The binder covers a mostly helical patch of the transcription antitermination protein NusB from Salmonella gallinarum, with exposed aromatic side chains in the middle and a loop on either side. Its first helix makes most of the contacts, and its fourth supplies the rest.

Target sequence: MKPAARRRARECAVQALYSWQLSQNDIADVEYQFLAEQDVKDVDVLYFRELLSGVATNSAYLDGLMKPYLSRLLEELGQVEKAVLRIALFELSKRSDVPYKVAINEAIELAKTFGAEDSHKFVNGVLDKAAPVIRPNKK

Starting binder: GLTREQRGIIYVLRQAVKHDDKSLKKKYSKKTVDKFIKAAKEFIELFKKEASIKELKKALKKLKKNAVKDSKGLVEIAERVLSVMQ

Co-folded model of the target and the binder:
């Protein structure tokens, strides 16, 4: 699958996870509604589904991976920042086919696209500390 | 037409509006929240219509004027939209 299609899948995942985090609906319903309403041409839809299912079923674990490195309470994170970090940590911890630098760089780009002005700096700061613990070989 | 990134940002803003419309009314008056939600919907529609940066800046100013402490997340996303268009 082409890297651009996976990038599009991550972009869609941020949007869908944002909705999921706010609404407390089942992730499957969020996924279904997103795919029914949004143009997913050129999106790696299988990877999009993997990201949603993976983050939703592992959210407590993923939150645990970031928690030691947050400068504020988990509950005080912006919803975009939380979604971006959850995707990156899922890729770092559960998707060995996603290179270390790719997971981090893609998270920074998602934060630039969807987050507040300084969100990408915050995301980078958290991942600089968490990622080496998850993948000591940085591969 | 709108780019893929712009359509994604519109989606996020609409979800934020839907959420804030419900959650803010638990703490703030209906009148206060309705003014903020109306300003947010106006901003989103102007963005969707590809209105000028000048029009969007005016709409953002109105949105910020009507914001409350707990509506910061939505306002920050709207601010990011304008900062990257410049």
């Amino acid at each position: 699958m082409k890297p651009a299609a996976r990038r599009r899948a991550r972009e869609c995942a941020v949007q869908a996870l944002y909705s999921w985090q706010l609404s407390q609906n089942d992730i499957a319903d969020v996924e279904y509604q997103f795919l029914a309403e949004q143009d997913v041409k050129d999106v790696d839809v299988l990877y999009f589904r993997e990201l949603l299912s993976g983050v939703a079923t592992n959210s407590a674990y993923l939150d645990g991976l970031m928690k030691p490195y947050l400068s504020r309470l988990l509950e005080e994170l912006g919803q975009v920042e939380k979604a971006v970090l959850r995707i990156a940590l899922f890729e770092l911890s559960k998707r060995s086919d996603v290179p270390y630098k790719v997971a981090i760089n893609e998270a920074i780009e998602l934060a630039k696209t969807f987050g507040a002005e300084d969100s990408h700096k915050f995301v980078n700061g958290v991942l600089d500390k968490a990622a080496p613990v998850i993948r000591p070989n940085k591969k | 037409g709108l780019t893929r990134e712009q359509r994604g940002i519109i989606y996020v803003l609409r979800q934020a509006v839907k959420h804030d419309d419900k959650s803010l009314k638990k703490k703030y008056s209906k009148k206060t929240v309705d003014k903020f939600i109306k300003a947010a919907k106006e901003f989103i529609e102007l963005f969707k219509k590809e209105a000028s940066i000048k029009e969007l800046k005016k709409a953002l100013k109105k949105l910020k004027k009507n914001a409350v402490k707990d509506s910061k997340g939505l306002v920050e996303i709207a601010e990011r939209v304008l900062s990257v268009m410049q």

All structures here are computed, and each change in binding is a model's assessment of the interface, not a measurement. Every variant is compared with its parent, the best design at that point.

## Variant 1: V12W

Binder Val12 sits in helix 1 against target Gln15, Tyr18 and Phe114. For V12W, the predicted call is far worse. The model cannot place the binder reliably, probably because the rigid indole is too large for this spot.

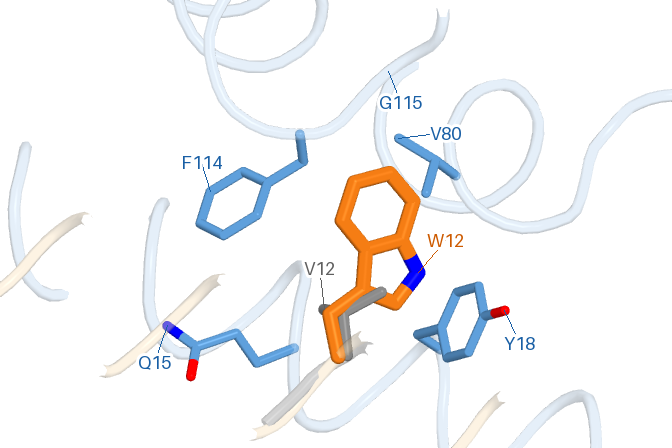
V12W laid onto the parent's pose, with the old side chain gray, the new one orange, and target residues including Gln15, Tyr18 and Phe114 blue. Only one of the repeated predictions is pictured each time, with dashes for its possible hydrogen bonds; the text goes by what most predictions agree on, which may be fewer bonds.

## Variant 2: R80E

Binder Arg80, in helix 4, hydrogen-bonds to the backbone of target Lys112 and lies against that residue, Gly115 and Ala116. With R80E, predicted binding appears greatly diminished. No dependable pose emerges. Glutamate cannot donate a hydrogen bond, and nearby backbone carbonyls may repel it.

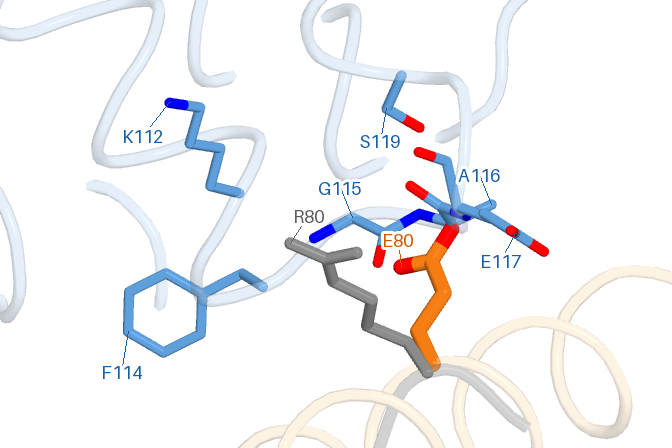
R80E superimposed on the parent's pose near target Lys112, Gly115 and Ala116.

## Variant 3: G8L

Binder Gly8, in helix 1, only grazes target Gln15 and Phe114. Binding-wise, the G8L variant is predicted to be severely impaired. Its placement becomes uncertain, which suggests that the helix approaches too closely here to fit a leucine.

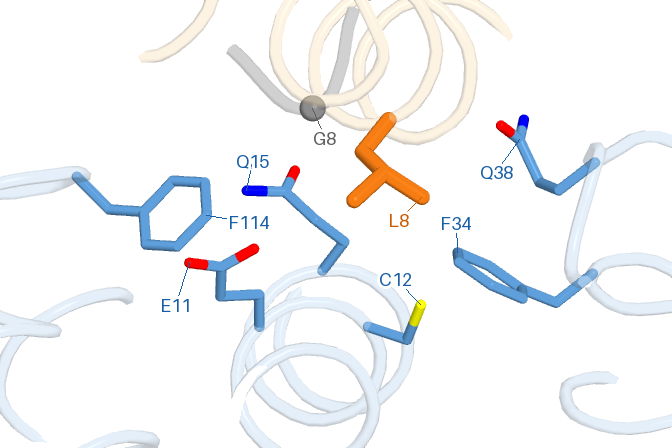
G8L among target Glu11, Gln15, Phe34 and Phe114.

## Variant 4: H19L

Further along helix 1, binder His19 rests on target Leu22. The computed call on H19L is far worse, with no convincing docked arrangement. Pairing two leucines looks reasonable chemically, and the original contact does not explain the loss.

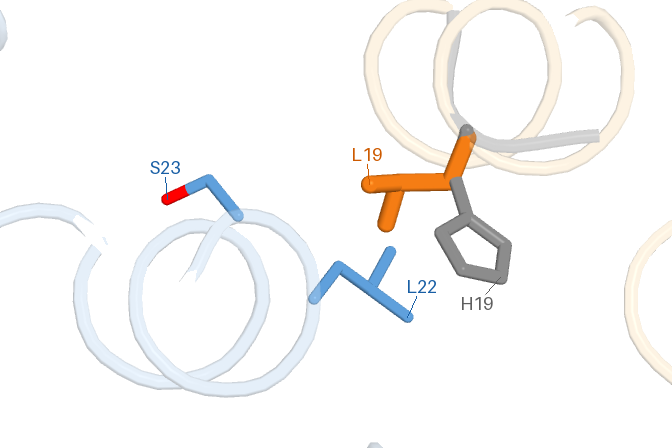
H19L laid onto the parent's pose beside target Leu22 and Ser23.

## Variant 5: E76F

Binder Glu76, in helix 4, touches target Ala116. In the presence of E76F, modelled binding appears diminished. The phenylalanine finds no lasting partner, so it probably leaves a hydrophobic ring exposed at the rim.

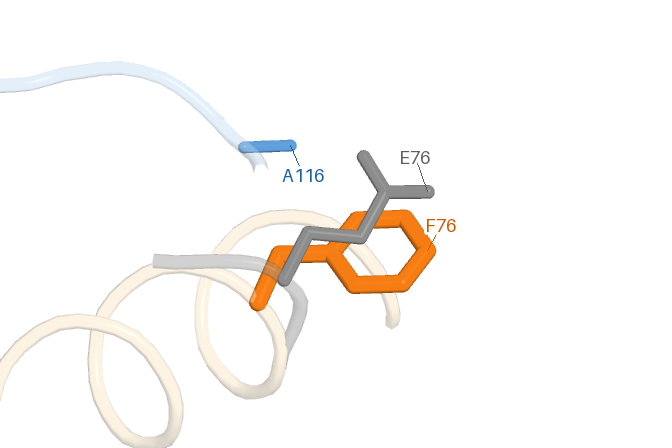
E76F near target Ala116.

## Variant 6: R80L

Leucine replaces binder Arg80, the hydrogen-bond donor to the backbone of target Lys112. Binding is predicted to be impaired. Leu80 reaches target Phe114, but that nonpolar contact apparently cannot make up for the lost hydrogen bond.

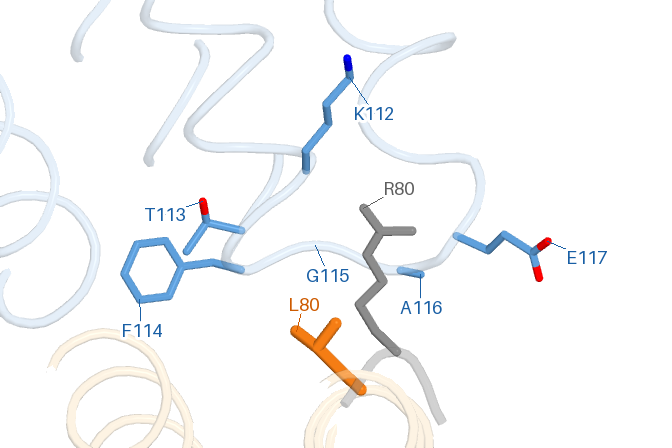
R80L beside target Lys112, Phe114 and Gly115.

## Variant 7: R80I

This substitution puts a beta-branched side chain where binder Arg80 meets target Lys112, Gly115 and Ala116. The predicted call for R80I is worse. Ile80 keeps only the Gly115 contact, again suggesting that this site prefers a donor to the backbone.

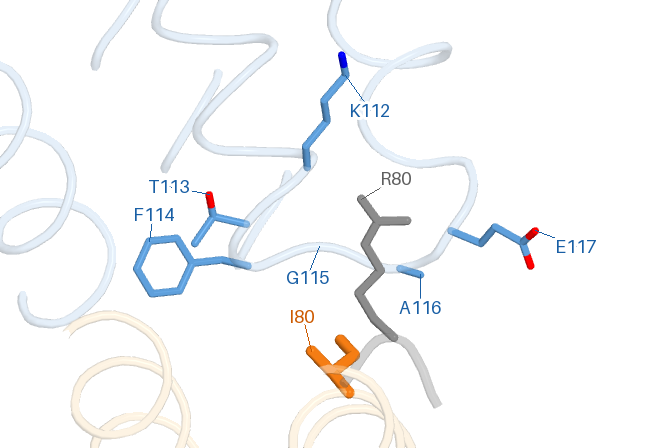
R80I beside target Lys112, Gly115 and Ala116.

## Variant 8: Y11F/R80E

Binder Tyr11, in helix 1 against target Gln15, Ser19, Phe34 and Gln38, loses its hydroxyl, while binder Arg80 reverses charge beside target Lys112. With both changes, computed binding appears sharply diminished, and the pose is unresolved. R80E does this alone, so we learn little about the hydroxyl.

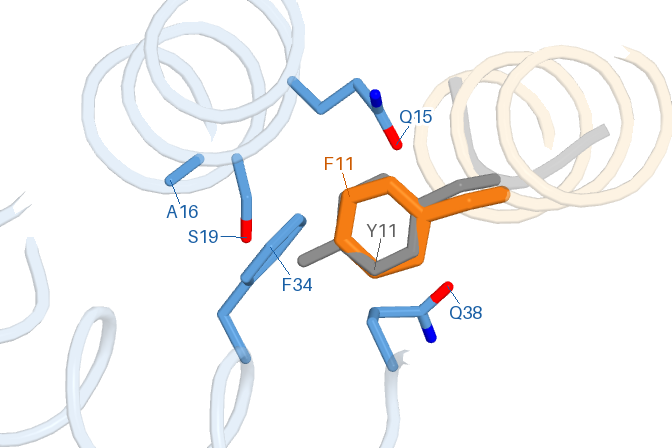
Y11F overlaid on the parent's pose with target Gln15, Ser19, Phe34 and Gln38.

## Variant 9: R4V

Binder Arg4, early in helix 1, forms a salt bridge with target Asp42 and a hydrogen bond to the Lys41 backbone, while leaning on the like-charged target Arg8. In modelled binding, the R4V variant is impaired. Valine retains only the Arg8 contact, so the polar interactions seem to outweigh any repulsion.

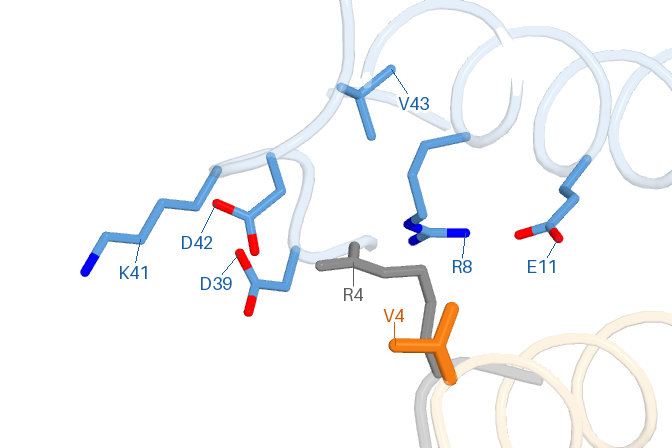
R4V with target Arg8, Lys41 and Asp42.

## Variant 10: E5T

Binder Glu5, in helix 1, touches target Thr113 and sits near another negative charge, target Glu11. For E5T, the predicted call is no real difference. Threonine just brushes Thr113, and reduced repulsion may offset reduced packing. The starting design remains the parent.

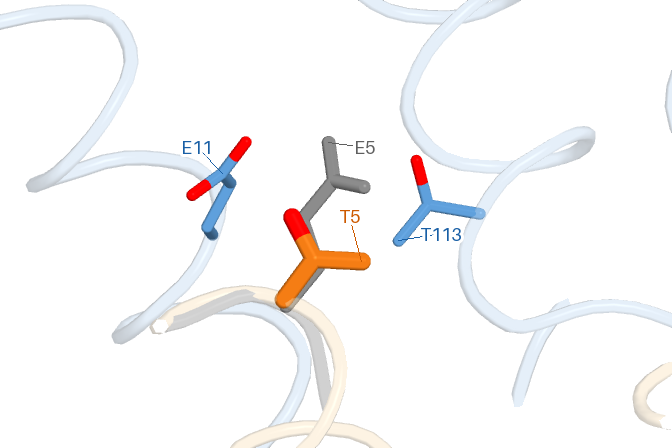
E5T near target Glu11 and Thr113.

## Variant 11: R80K

Lysine keeps the charge of binder Arg80, which contacts target Lys112, Gly115 and Ala116. In the presence of R80K, predicted binding appears enhanced. Lys80 preserves the hydrogen bond to the Lys112 backbone and now lies along target Thr113 and Phe114. Its slimmer tip may fit better at this helix end, where free carbonyls welcome a positive donor. R80K is carried forward.

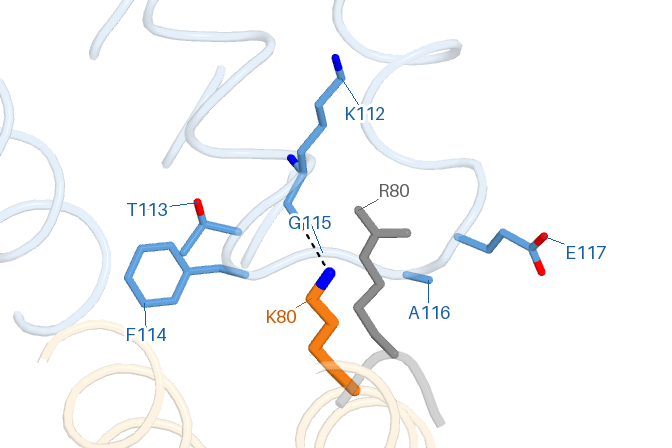
R80K beside target Lys112, Thr113 and Phe114.

## Variant 12: R4Q/V12F

Binder Arg4 pairs with target Asp42 and touches Arg8, while binder Val12 nestles among target Gln15, Tyr18 and Phe114. Binding-wise, R4Q/V12F is predicted to be badly impaired. The model finds no trustworthy pose. Both the lost charge and the bulky ring echo earlier losses, but their effects cannot be separated.

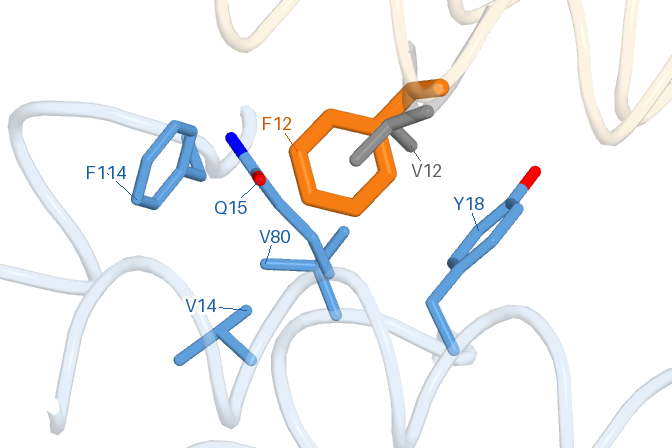
V12F among target Gln15, Tyr18 and Phe114.

## Variant 13: V12M/I77M

Binder Val12 and Ile77 meet target Tyr18 from helices 1 and 4, with Val12 also touching target Gln15 and Phe114. The computed call on V12M/I77M is better.

Both methionines keep those partners. Binder Tyr11 gains contact with target Ser19 and loses Gln38, and binder Lys80 adds a hydrogen bond to the target Gly115 backbone. Flexible methionine may fill space that a rigid ring cannot, though neither substitution can be credited alone. Both join R80K in the parent.

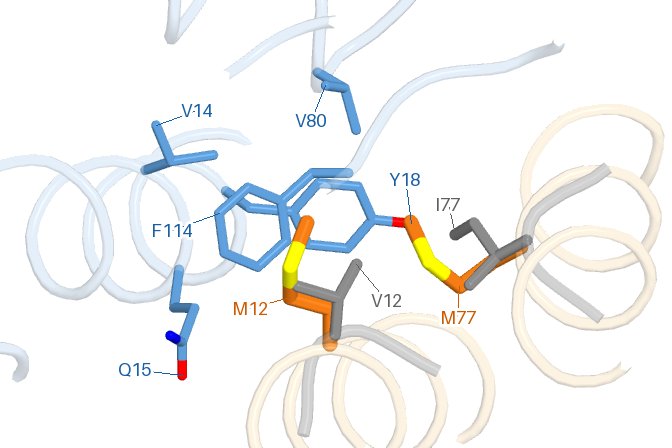
V12M/I77M with target Gln15, Tyr18 and Phe114.

## Variant 14: Y11A/Q15L

Binder Tyr11 covers target Gln15, Ser19 and Phe34. The binder's own Gln15 lies against target Tyr18 and hydrogen-bonds to Ser19. With Y11A/Q15L, modelled binding appears greatly diminished.

Ala11 makes no consistent contact, and Leu15 keeps the packing without the hydrogen bond. Elsewhere, binder Ala16 leaves target Tyr18, and binder Lys80 loses its bond to Gly115. Removing a large ring and a polar partner together plausibly explains the drop.

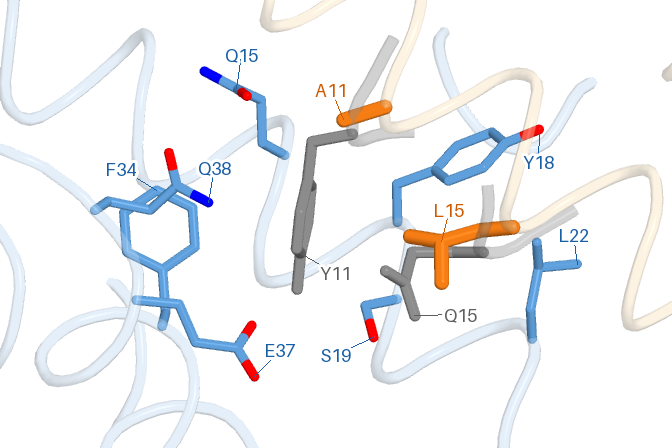
Y11A/Q15L with target Gln15, Tyr18, Ser19 and Phe34.

## Variant 15: E76A

In the current parent, binder Glu76 has no persistent target contact. The E76A variant is essentially unchanged in predicted binding. Alanine makes no contact either, consistent with a peripheral position, although binder Ile9 slips off target Phe114. The parent keeps Glu76.

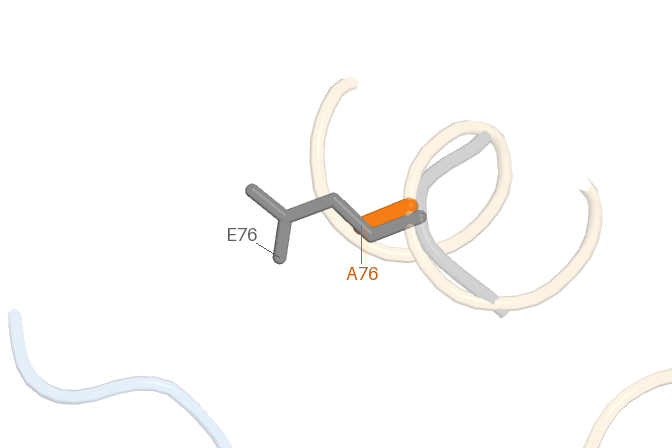
E76A, with no target residue close enough to draw.

## Variant 16: I9L

Binder Ile9, in helix 1, leans on target Phe114. For I9L, the predicted call is worse. Leu9 loses that contact and the binder shifts, picking up target Ser23, Ala116 and Glu117 while its Ala16 and Met77 leave target Tyr18. Since the two residues are isomers, shape is the likely cause.

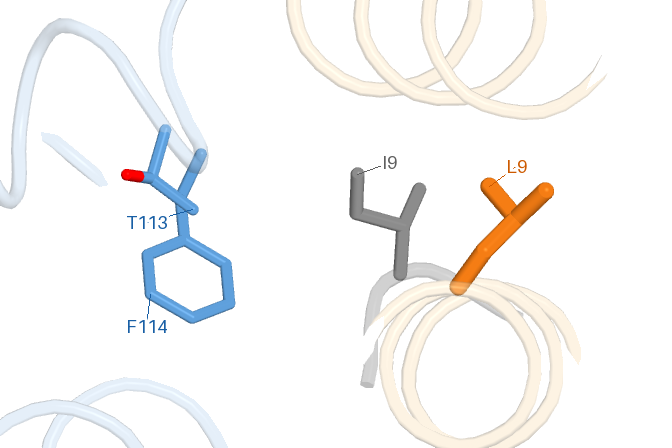
I9L near target Thr113 and Phe114.

## Variant 17: M12I/Q15T

Binder Met12 contacts target Gln15, Tyr18 and Phe114, and binder Gln15 touches Tyr18 and hydrogen-bonds to target Ser19. In the presence of M12I/Q15T, computed binding appears diminished. Both new residues keep their packing partners, but the hydrogen bond disappears, as do the contacts of binder Ile9 and Met77. Shorter reach at either position could be responsible.

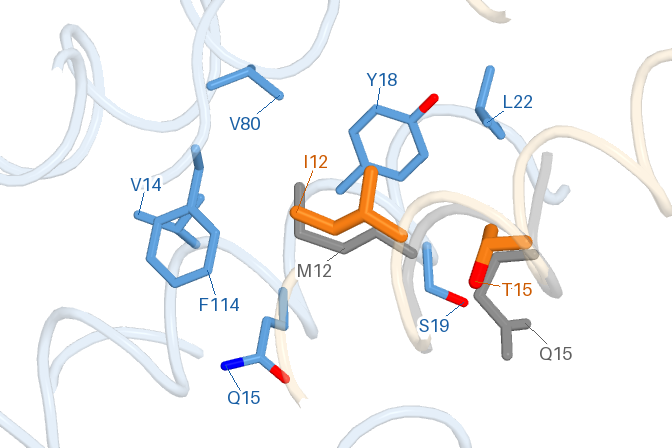
M12I/Q15T with target Gln15, Tyr18, Ser19 and Phe114.

## Variant 18: E5T

E5T returns in the parent carrying Met12, Met77 and Lys80, where binder Glu5 touches target Thr113. Binding-wise, this variant is predicted to be improved. Thr5 only skims Thr113, but binder Tyr11 gains a hydrogen bond to target Ser19. The same substitution is neutral in the starting design, so the benefit seems to depend on the other changes, perhaps through a small settling of helix 1. E5T is kept.

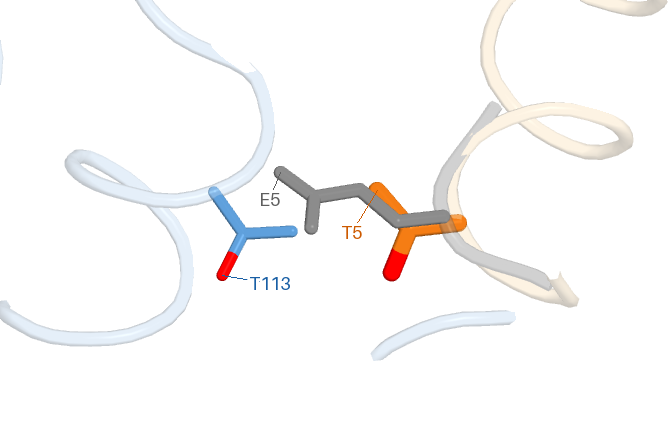
E5T beside target Thr113.

## What the predictions favor

The best design overall is E5T/V12M/I77M/R80K, with a confidently modelled interface and far better predicted binding than the start.

Final binder: GLTRTQRGIIYMLRQAVKHDDKSLKKKYSKKTVDKFIKAAKEFIELFKKEASIKELKKALKKLKKNAVKDSKGLVEMAEKVLSVMQ

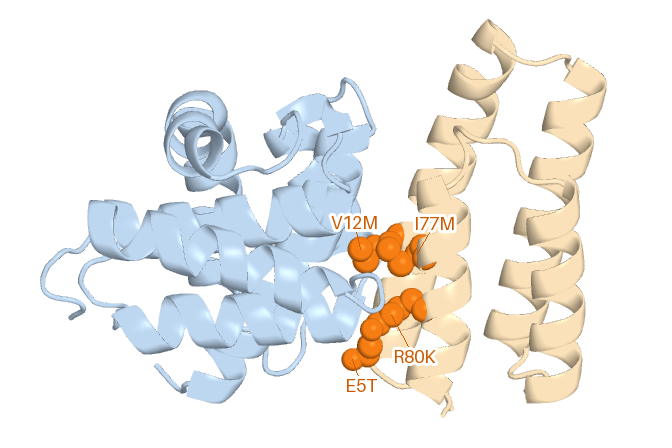
The final complex, with the target pale blue, the binder pale orange and side chains that differ from the start as orange spheres.

At the center, the predictions favor a close nonpolar fit around target Tyr18 and Phe114. On the binder, that means glycine at 8, isoleucine at 9, and flexible methionines at 12 and 77 (tested as a pair), with Ala16 alongside. Binder Tyr11 and Gln15 combine packing with hydrogen bonds to target Ser19, and histidine is preferred to leucine at binder position 19.

At the edges, they favor positively charged donors: binder Arg4 at the target's Lys41–Asp42 loop, and binder Lys80 at the backbone of target Lys112 and Gly115. Threonine at 5 helps once the other substitutions are present, and position 76 tolerates alanine.

They disfavor bulk at 8, aromatic rings at 12 or 76, acidic or purely hydrophobic residues at 80, giving up Arg4, and stripping the ring at 11 together with the amide at 15.